Client: My target is the RelE/StbE family addiction module toxin from Leptospiraceae: MFQIAETETFEEEIKALRLQQRFDKARKTIYSMLKENPYYGKKLKGNYAGLYRYRLGDYRLIYSIDEEEQIVFMLHVVQRKDAY

My starting antibody Fv is: VH: QVQLVESGGGLVKPGGSLRLSCAASGFTFSDAFMNWVRQAPGKGLEWVGRIRNKENGYTTDHAAPVKGRFAISRDDSENTLYLQMNSLKTEDTAVYYCTTSILVTKNGTSVYRNVWGQGTMVTVSS VL: DIQMTQSPSSLSASVGDRVTITCRAGQSVGSNLNWYQQKPGKAPKLLIYAAGSLQSGVPSRFSGSGSGTDFTLTISSLQREDFATYYCQQTKSGYSFGGGTKVEIK

The two are predicted to dock like this:
């Protein structure tokens, strides 16, 4: 089973977008799904090959999967408009 | 305090054997994947191998140069990682580190932390 | 095994310089790339994980960028304590290290 690590950048972006309360409410559900199968998110292409995104309303959570260590790294939060 | 301490290094002749130990403290050793990394004098870092935790069946992987000669094991009741080195060659001369990555809970979230021991020197020489 | 090519192998720099070290993976590793600092006689120290994430306690003058195959470690203003050897490491499949970059005082 995978574990979830939040990066400092991810935490700062959640704060900057004022998503703390909304994400706190959704975190348990999202992380439970990603811990069971981190490939539920959409695989990104091009310059972001090897990264994944998961939808949170008008935002996207960007993450990487480290299969060797069994860790999902939460890397970024972006608005849908600015994704890619 | 999170700590890893290697021991068991020394001088050994080619063809000989040596067993290294790595004592762990300050974290849940039984949950961690454990690694050996070596560094020949004046050279770069080289991954040697890994052992997974009980949930993942204690499976191991080794780098090609040591496959079949080195074996990684662990004793979760003693918080100790082992490296059995057999059929040693002069090119196995190095400082051997144990290392792991763990998640530490801080303010309700998990934060990545990387831990290394101080290393133990193995010299393989006639 | 994923081959890691690190460049340059060494460089000379002065305090205050901007230093850039590159690492290329033989195949895509996504963001599964770490950067380490090592001083003589010491174990390596993790600086950057997941390509661009700064480890707690590491000065903000260090930054990492890149994904896929091309990665960069940048020191924005080199300090006296930054003279060391730097290694990249992929964590996608096995844990191959780059050959290292020795940063020396000019």
């Amino acid at each position: 089973m995978f574990q979830i690590a939040e990066t400092e950048t991810f935490e700062e972006e959640i704060k900057a977008l004022r998503l703390q309360q909304r994400f706190d409410k959704a975190r348990k559900t999202i992380y439970s799904m990603l811990k069971e199968n981190p490939y539920y998110g959409k695989k990104l292409k091009g310059n972001y090959a090897g990264l994944y995104r998961y939808r949170l309303g008008d935002y996207r959570l960007i993450y990487s999967i480290d299969e060797e260590e069994q860790i999902v790294f939460m890397l970024h939060v972006v608005q849908r408009k600015d994704a890619y | 305090q999170v700590q890893l301490v290697e021991s068991g290094g020394g001088l050994v002749k080619p063809g000989g054997s040596l067993r290294l130990s790595c004592a762990a403290s300050g974290f849940t050793f039984s949950d961690a994947f454990m690694n050996w990394v070596r560094q020949a004098p004046g050279k770069g870092l080289e991954w040697v191998g890994r052992i997974r935790n009980k949930e993942n069946g204690y499976t191991t992987d080794h780098a090609a140069p040591v496959k079949g000669r080195f074996a990684i094991s662990r004793d979760d009741s003693e918080n100790t990682l082992y490296l059995q080195m057999n059929s040693l060659k002069t090119e196995d001369t190095a400082v051997y580190y144990c290392t792991t990555s763990i998640l530490v809970t801080k303010n309700g979230t998990s934060v990545y932390r990387n831990v290394w021991g101080q290393g133990t020197m193995v010299t393989v020489s006639s | 095994d994923i081959q890691m090519t690190q460049s340059p192998s060494s460089l000379s720099a002065s305090v205050g310089d901007r230093v850039t070290i590159t690492c290329r993976a033989g195949q895509s590793v996504g963001s599964n790339l770490n950067w380490y600092q090592q001083k003589p006689g010491k174990a390596p120290k993790l600086l950057i994980y997941a390509a661009g994430s700064l480890q707690s306690g590491v000065p903000s003058r260090f930054s990492g960028s890149g994904s896929g195959t091309d990665f960069t470690l940048t020191i924005s203003s080199l300090q006296r304590e930054d003279f060391a050897t730097y290694y990249c490491q992929q964590t996608k499949s096995g844990y191959s290290f780059g050959g290292g970059t020795k940063v020396e005082i000019k």

Consultant: All structures and binding effects here are predictions, as none of these binders has been made or tested.

Client: I number each chain sequentially, with H: for heavy, L: for light and no prefix for the target. Can I order L:Y49E without worrying about losing binding?

Consultant: No, predicted binding drops sharply. This framework tyrosine rests against T7 and F73, and with glutamate the antibody has no reliable placement. Putting a charge beside the hydrophobic F73 is probably costly. The starting design remains the baseline.

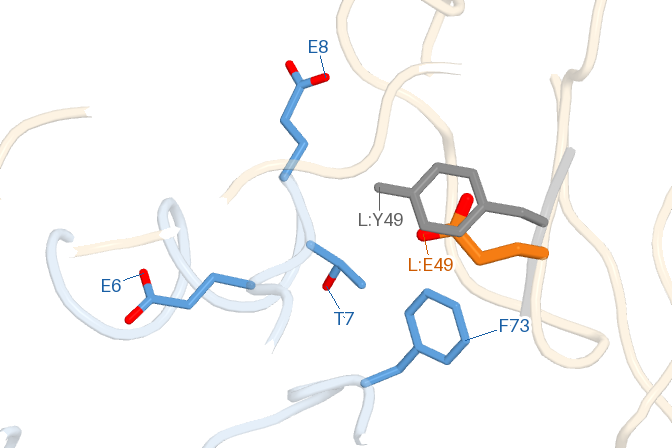
L:Y49E is shown with target E6, T7, E8 and F73, with the old side chain gray, the new one orange and the target's residues blue. In every panel, a dashed line is a polar contact in that particular model; the description keeps to bonds found in a majority of the models.

Client: What's L:S53N likely to do to binding?

Consultant: Likely diminish it. Both side chains touch T7 from CDR-L2, and the mutant even adds a hydrogen bond from L:Y95 to the E68 backbone, so the contacts don't explain the decline. Serine stays.

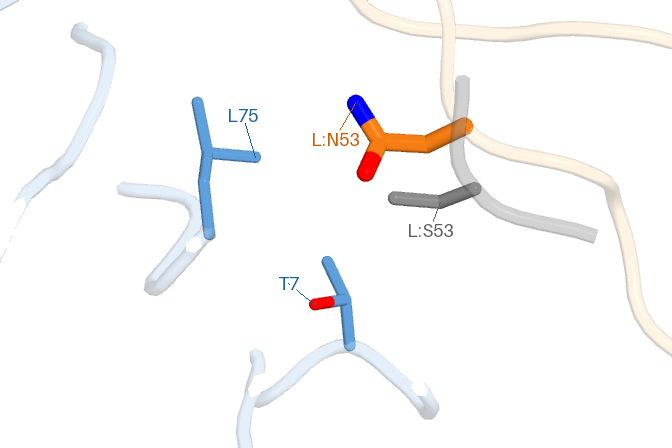
L:S53N is shown with target T7 and L75.

Client: Sort the combination of H:R50N, H:S110A, L:Y49R and L:Y95R into one of three bins: stronger binder, weaker binder, or no change.

Consultant: A much weaker binder, by prediction. In the baseline, H:R50 forms a salt bridge with E68, H:S110 pairs backbones with E6, L:Y49 meets T7 and F73, and L:Y95 lies against E68 and E69. The mutant has no dependable pose. Losing the bridge and two aromatic surfaces could be why, but no single replacement can be blamed.

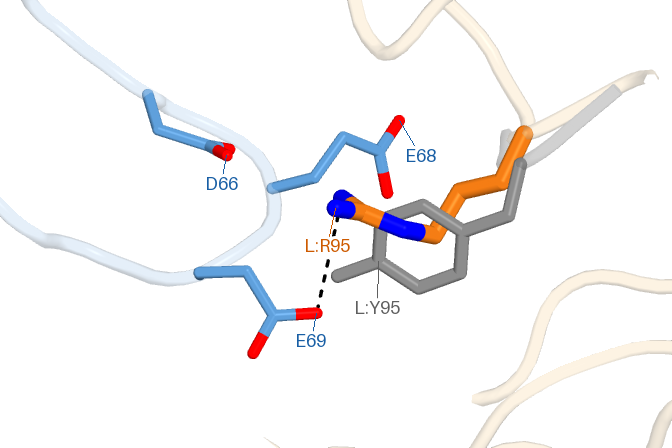
L:Y95R is shown with target D66, E68 and E69.

Client: Is H:S101R likely to hurt the interaction with the target?

Consultant: No, the predicted interaction stays about the same. This CDR-H3 serine only grazes E69, whereas arginine lies against it and forms a salt bridge. H:N56 also gains a hydrogen bond to Q70. The cost of desolvating and ordering arginine may cancel the gains, and the baseline keeps serine.

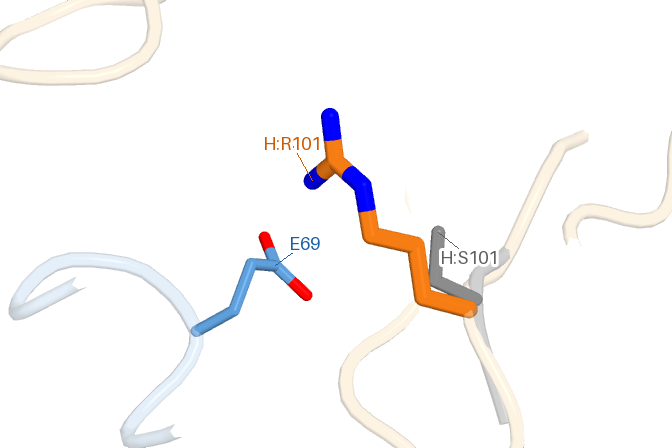
H:S101R is shown with target E69.

Client: Can I order H:L103H, L:N32Y, L:L54R and L:S93N together without losing binding?

Consultant: No, expect a large drop. H:L103 in CDR-H3 sits against Q3, while L:N32 in CDR-L1 hydrogen-bonds to the I65 backbone and touches D66. L:L54 and L:S93 only brush E8 and E68, respectively. No trustworthy complex emerges with the four replacements, so their effects can't be separated.

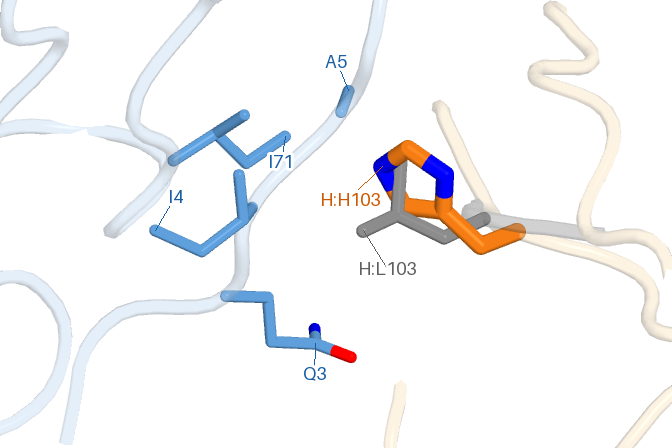
H:L103H is shown with target Q3, I4, A5 and I71, with the mutant laid onto the baseline's pose.

Client: What are H:E55M, H:S110T, L:Y49S and L:G94D likely to do as a set?

Consultant: Greatly diminish predicted binding. H:E55 and L:G94 hardly reach M1 and E68, respectively, and H:S110 bonds to the E6 backbone. The mutant can't be placed with confidence. Stripping the L:Y49 ring from T7 and F73 and bringing aspartate near the acidic E68 are both plausible causes.

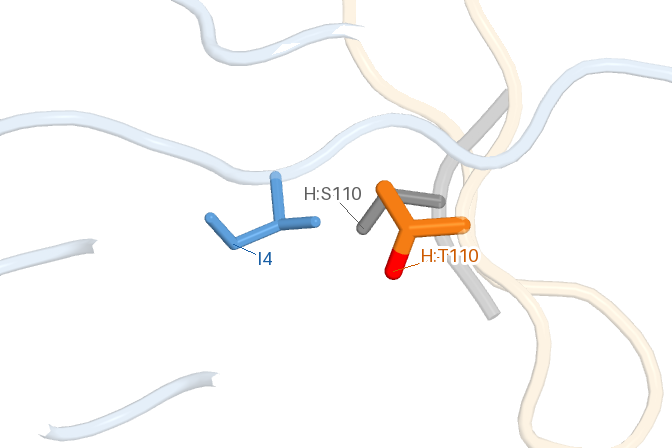
H:S110T is shown with target I4.

Client: Which bin does H:L103Y belong in: stronger, weaker or unchanged?

Consultant: Far weaker, in the prediction. Leucine contacts Q3, and tyrosine leaves no convincing pose. The larger ring may not fit there, or it may disturb the shape of CDR-H3.

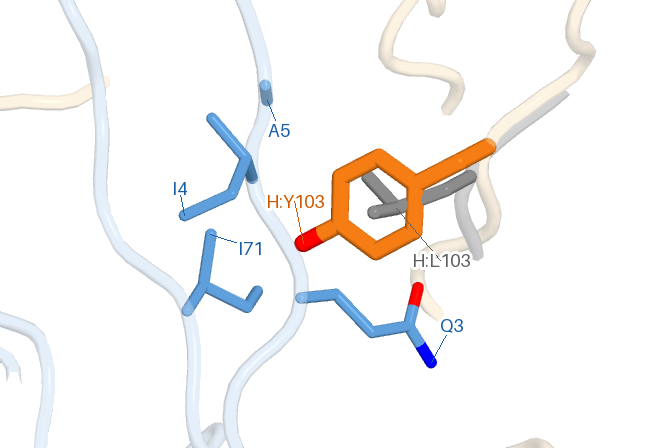
H:L103Y is shown with target Q3, I4, A5 and I71.

Client: Is H:S101T with H:T109I likely to hurt the interaction?

Consultant: Yes, it is predicted to. Within CDR-H3, H:T101 remains marginal, just skimming E69 and I71. H:I109 still touches E6 but lacks the hydroxyl that bonded to E11. That loss is a reasonable suspect, though the pair doesn't isolate it. The starting design is still the baseline.

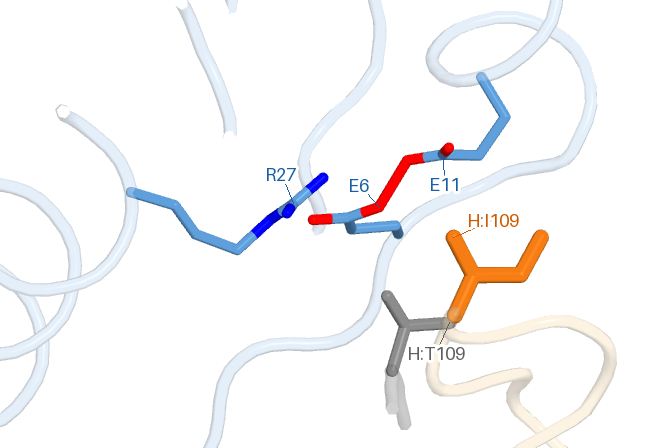
H:T109I is shown with target E6, E11 and R27.

Client: Can I order H:F33R without worrying about binding?

Consultant: Yes, binding is predicted to improve. The CDR-H1 phenylalanine simply leans on E68, E69 and Q70. Arginine stays against E69 and Q70 and adds hydrogen bonds to Q70 and the backbones of E68 and E69. Nearby, H:E55 now bonds to the M1 backbone and H:N56 to Q70. A positive hydrogen-bond donor seems to suit this acidic loop better than a nonpolar ring. This mutant becomes the baseline.

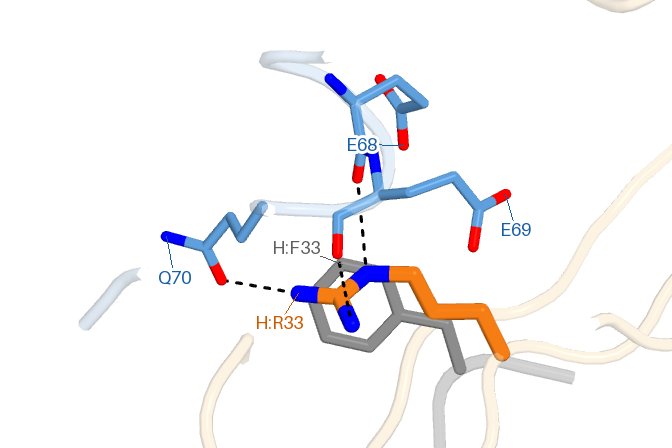
H:F33R is shown with target E68, E69 and Q70.

Client: What's H:L103K likely to do?

Consultant: Likely diminish binding severely. With lysine in place of the leucine near Q3, the model finds no settled pose. Tyrosine fared similarly, which suggests that the size and nonpolar character of leucine both matter, perhaps to the loop itself. Leucine stays.

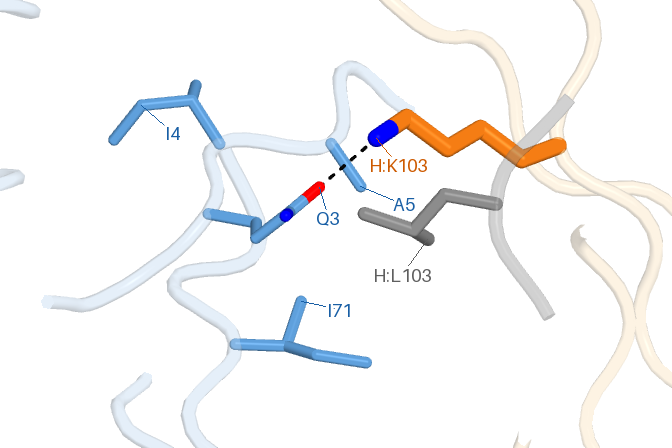
H:L103K is shown with target Q3, I4, A5 and I71.

Client: Sort L:G30Y, L:Y49L, L:Q55E and L:K92R, taken together: stronger, weaker or no change.

Consultant: A stronger binder is predicted, and the pose shifts. L:L49 rests on L75, where tyrosine met T7 and F73, so this position still pairs with hydrophobic surface. L:Y30 has no steady contact where glycine grazed G50, L:E55 newly brushes T9, and L:R92 is as marginal at E68 as lysine was.

Meanwhile, H:R33 gives up Q70 and the E68 backbone for a salt bridge with E69, a hydrogen bond to Q3 and packing against I71. The benefit may come from the overall reseating, and no one replacement can take the credit. All four enter the baseline.

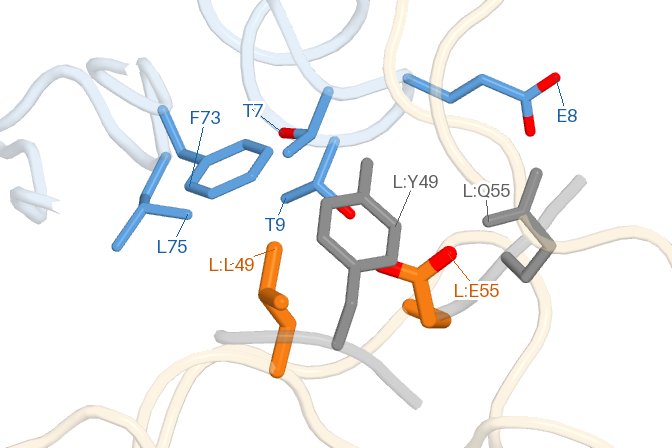
L:Y49L and L:Q55E are shown with target T7, E8, T9, F73 and L75.

Client: Would L:R92H be likely to hurt the interaction?

Consultant: Yes, the modelled interaction weakens. Either side chain at this CDR-L3 position scarcely reaches E68, but the mutant loses the hydrogen bond from L:N32 to the I65 backbone. The harm may be indirect, or reflect less positive charge near the acidic loop. Arginine stays.

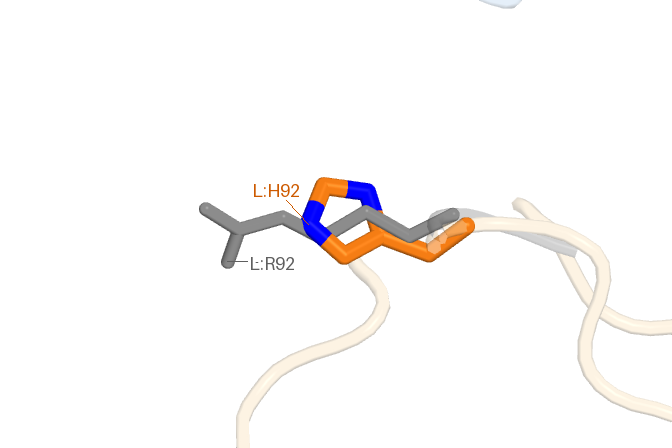
L:R92H is shown with no target residue close enough to draw.

Client: Can I order H:R33H, H:R113Y, L:N32Y and L:G94H together without losing binding?

Consultant: No, predicted binding falls steeply. H:H33 touches E69 and keeps the bond to its backbone, but loses the salt bridge and the contacts with Q3 and I71. H:R52 also loses its bridge to E69, and H:I102 leaves I71. L:Y32 trades the I65 backbone bond for one to G50 and lies against G50 and S64. The L:H94 backbone bonds to E68, while neither H:R113 nor H:Y113 has a steady contact.

New hydrogen bonds apparently fail to make up for the lost charge pairing, although the four effects are entangled. None is kept.

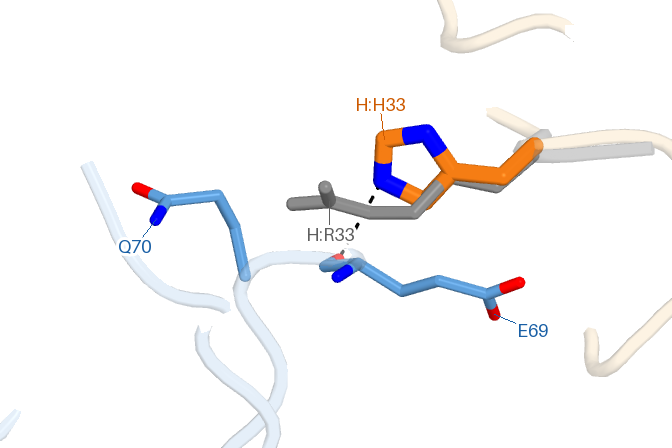
H:R33H is shown with target E69 and Q70, with the baseline laid onto the mutant's pose.

Client: What's H:Y112W likely to do to binding?

Consultant: Likely reduce it. This CDR-H3 tyrosine covers T7 and F73. Tryptophan keeps the backbone bond to E6 but sits against A5 instead. H:I102 also comes away from I71 and F73, and H:S110 loses its bond to Q3. H:V111 gains contact with E11 and H:R113 a bridge to E8, but the bulkier ring seems to cost more by unsettling the hydrophobic patch. Tyrosine stays.

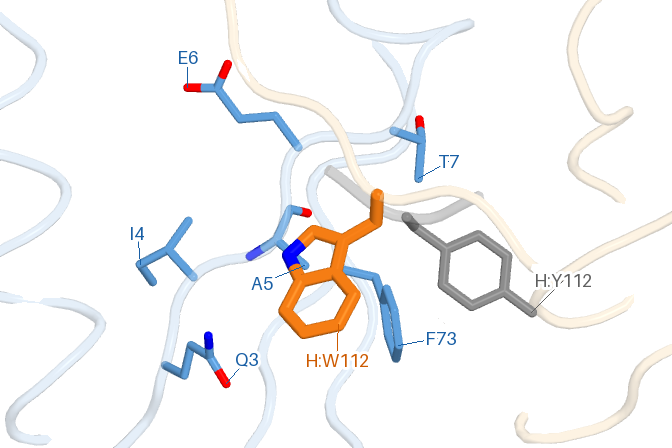
H:Y112W is shown with target Q3, I4, A5, E6, T7 and F73.

Client: Which bin fits H:R33L, H:S110M, L:S31I and L:L49I together: stronger, weaker or unchanged?

Consultant: Weaker, by prediction. H:L33 only skims E69 and I71, without arginine's salt bridge or hydrogen bonds. H:M110 keeps the E6 backbone bond and spreads over Q3, I4 and A5, but no longer bonds to Q3. L:I31 exchanges a bond to the A49 backbone for contact with L51, L:I49 stays on L75, and L:N32 loses its I65 bond.

The lost polar contacts probably outweigh the added packing and a new bridge from H:R113 to E11. The baseline stands.

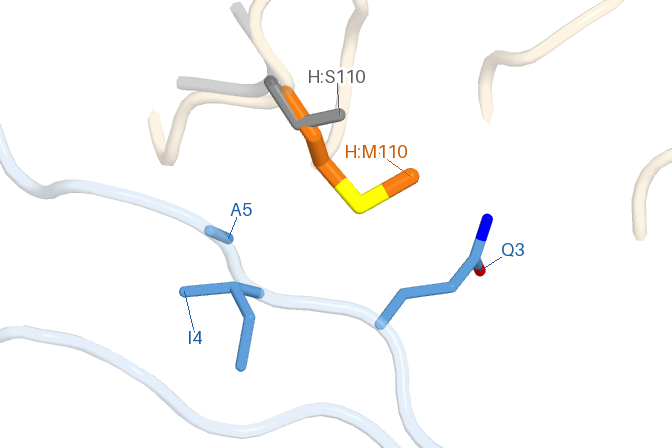
H:S110M is shown with target Q3, I4 and A5.

Client: Is H:V104S with L:S31A likely to hurt the interaction?

Consultant: No, it is actually predicted to help. Neither H:V104 nor H:S104 in CDR-H3 has a steady target contact. In CDR-L1, L:A31 gives up serine's bond to the A49 backbone and nestles against L51 as well as G50. H:R113 gains contact with E8 and a salt bridge with E11, while H:R33 loses its bond to the E69 backbone.

A small nonpolar group may suit G50 and L51, or the new serine may alter CDR-H3. Both replacements join the baseline.

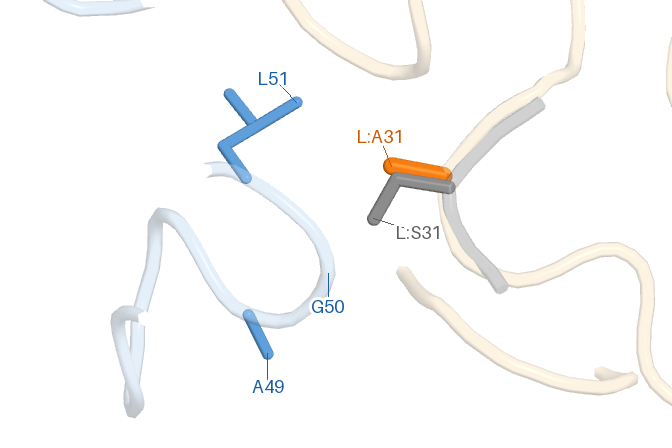
L:S31A is shown with target A49, G50 and L51.

Client: Can I order H:N56Q without worrying about losing binding?

Consultant: Yes, binding is expected to hold steady. This CDR-H2 residue goes from grazing Q3 to grazing E69. H:R33 regains its E69 backbone bond, and H:S110 swaps packing against Q3 for a backbone bond with I4. These adjustments bring no clear advantage, so asparagine stays.

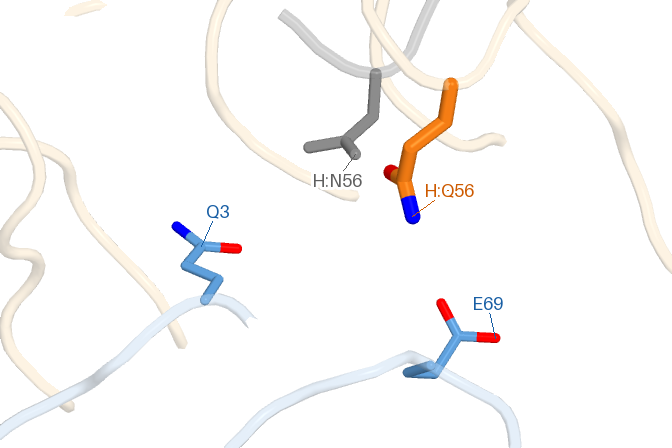
H:N56Q is shown with target Q3 and E69.

Client: Which design is best overall?

Consultant: The one carrying H:F33R, H:V104S, L:G30Y, L:S31A, L:Y49L, L:Q55E and L:K92R. It is predicted to bind far better than the start, with a confidently modelled interface: VH: QVQLVESGGGLVKPGGSLRLSCAASGFTFSDARMNWVRQAPGKGLEWVGRIRNKENGYTTDHAAPVKGRFAISRDDSENTLYLQMNSLKTEDTAVYYCTTSILSTKNGTSVYRNVWGQGTMVTVSS VL: DIQMTQSPSSLSASVGDRVTITCRAGQSVYANLNWYQQKPGKAPKLLILAAGSLESGVPSRFSGSGSGTDFTLTISSLQREDFATYYCQQTRSGYSFGGGTKVEIK

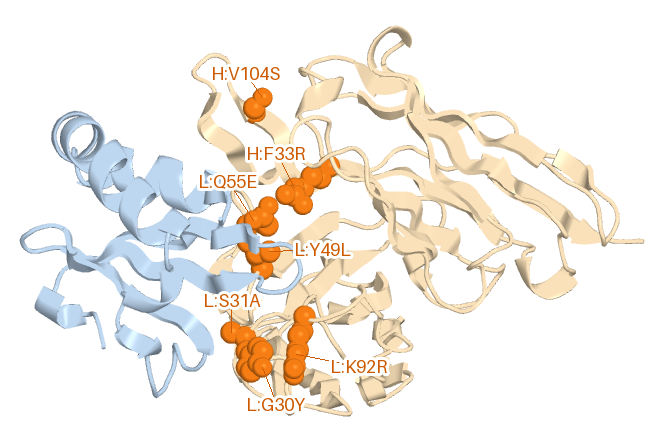
The final complex is shown with the target pale blue, the binder pale orange and the side chains that differ from the start as orange spheres.

Client: What does this target want from a binder?

Consultant: The predictions favor well-placed arginines facing its acidic residues: H:R33, H:R50 and H:R52 around E69, with H:R50 also reaching E68, and H:R113 at E11. Extra charge isn't automatically useful, as H:S101R shows.

They also favor snug hydrophobic packing, with H:I102 on I71 and F73, H:Y112 on T7 and F73, L:L49 and L:A50 on L75, and the small L:A31 on G50 and L51. Hydrogen bonds complete the fit. H:S110 and H:Y112 pair with the E6 backbone and L:N32 with that of I65, while L:S53, L:S56 and L:S93 reach H76, E12 and E68, respectively.

They argue against glutamate in place of L:L49, tyrosine or lysine for H:L103, tryptophan for H:Y112, asparagine for L:S53 and histidine for L:R92. Replacing H:R33 or enlarging L:N32 also looks risky, though that evidence comes only from combined replacements.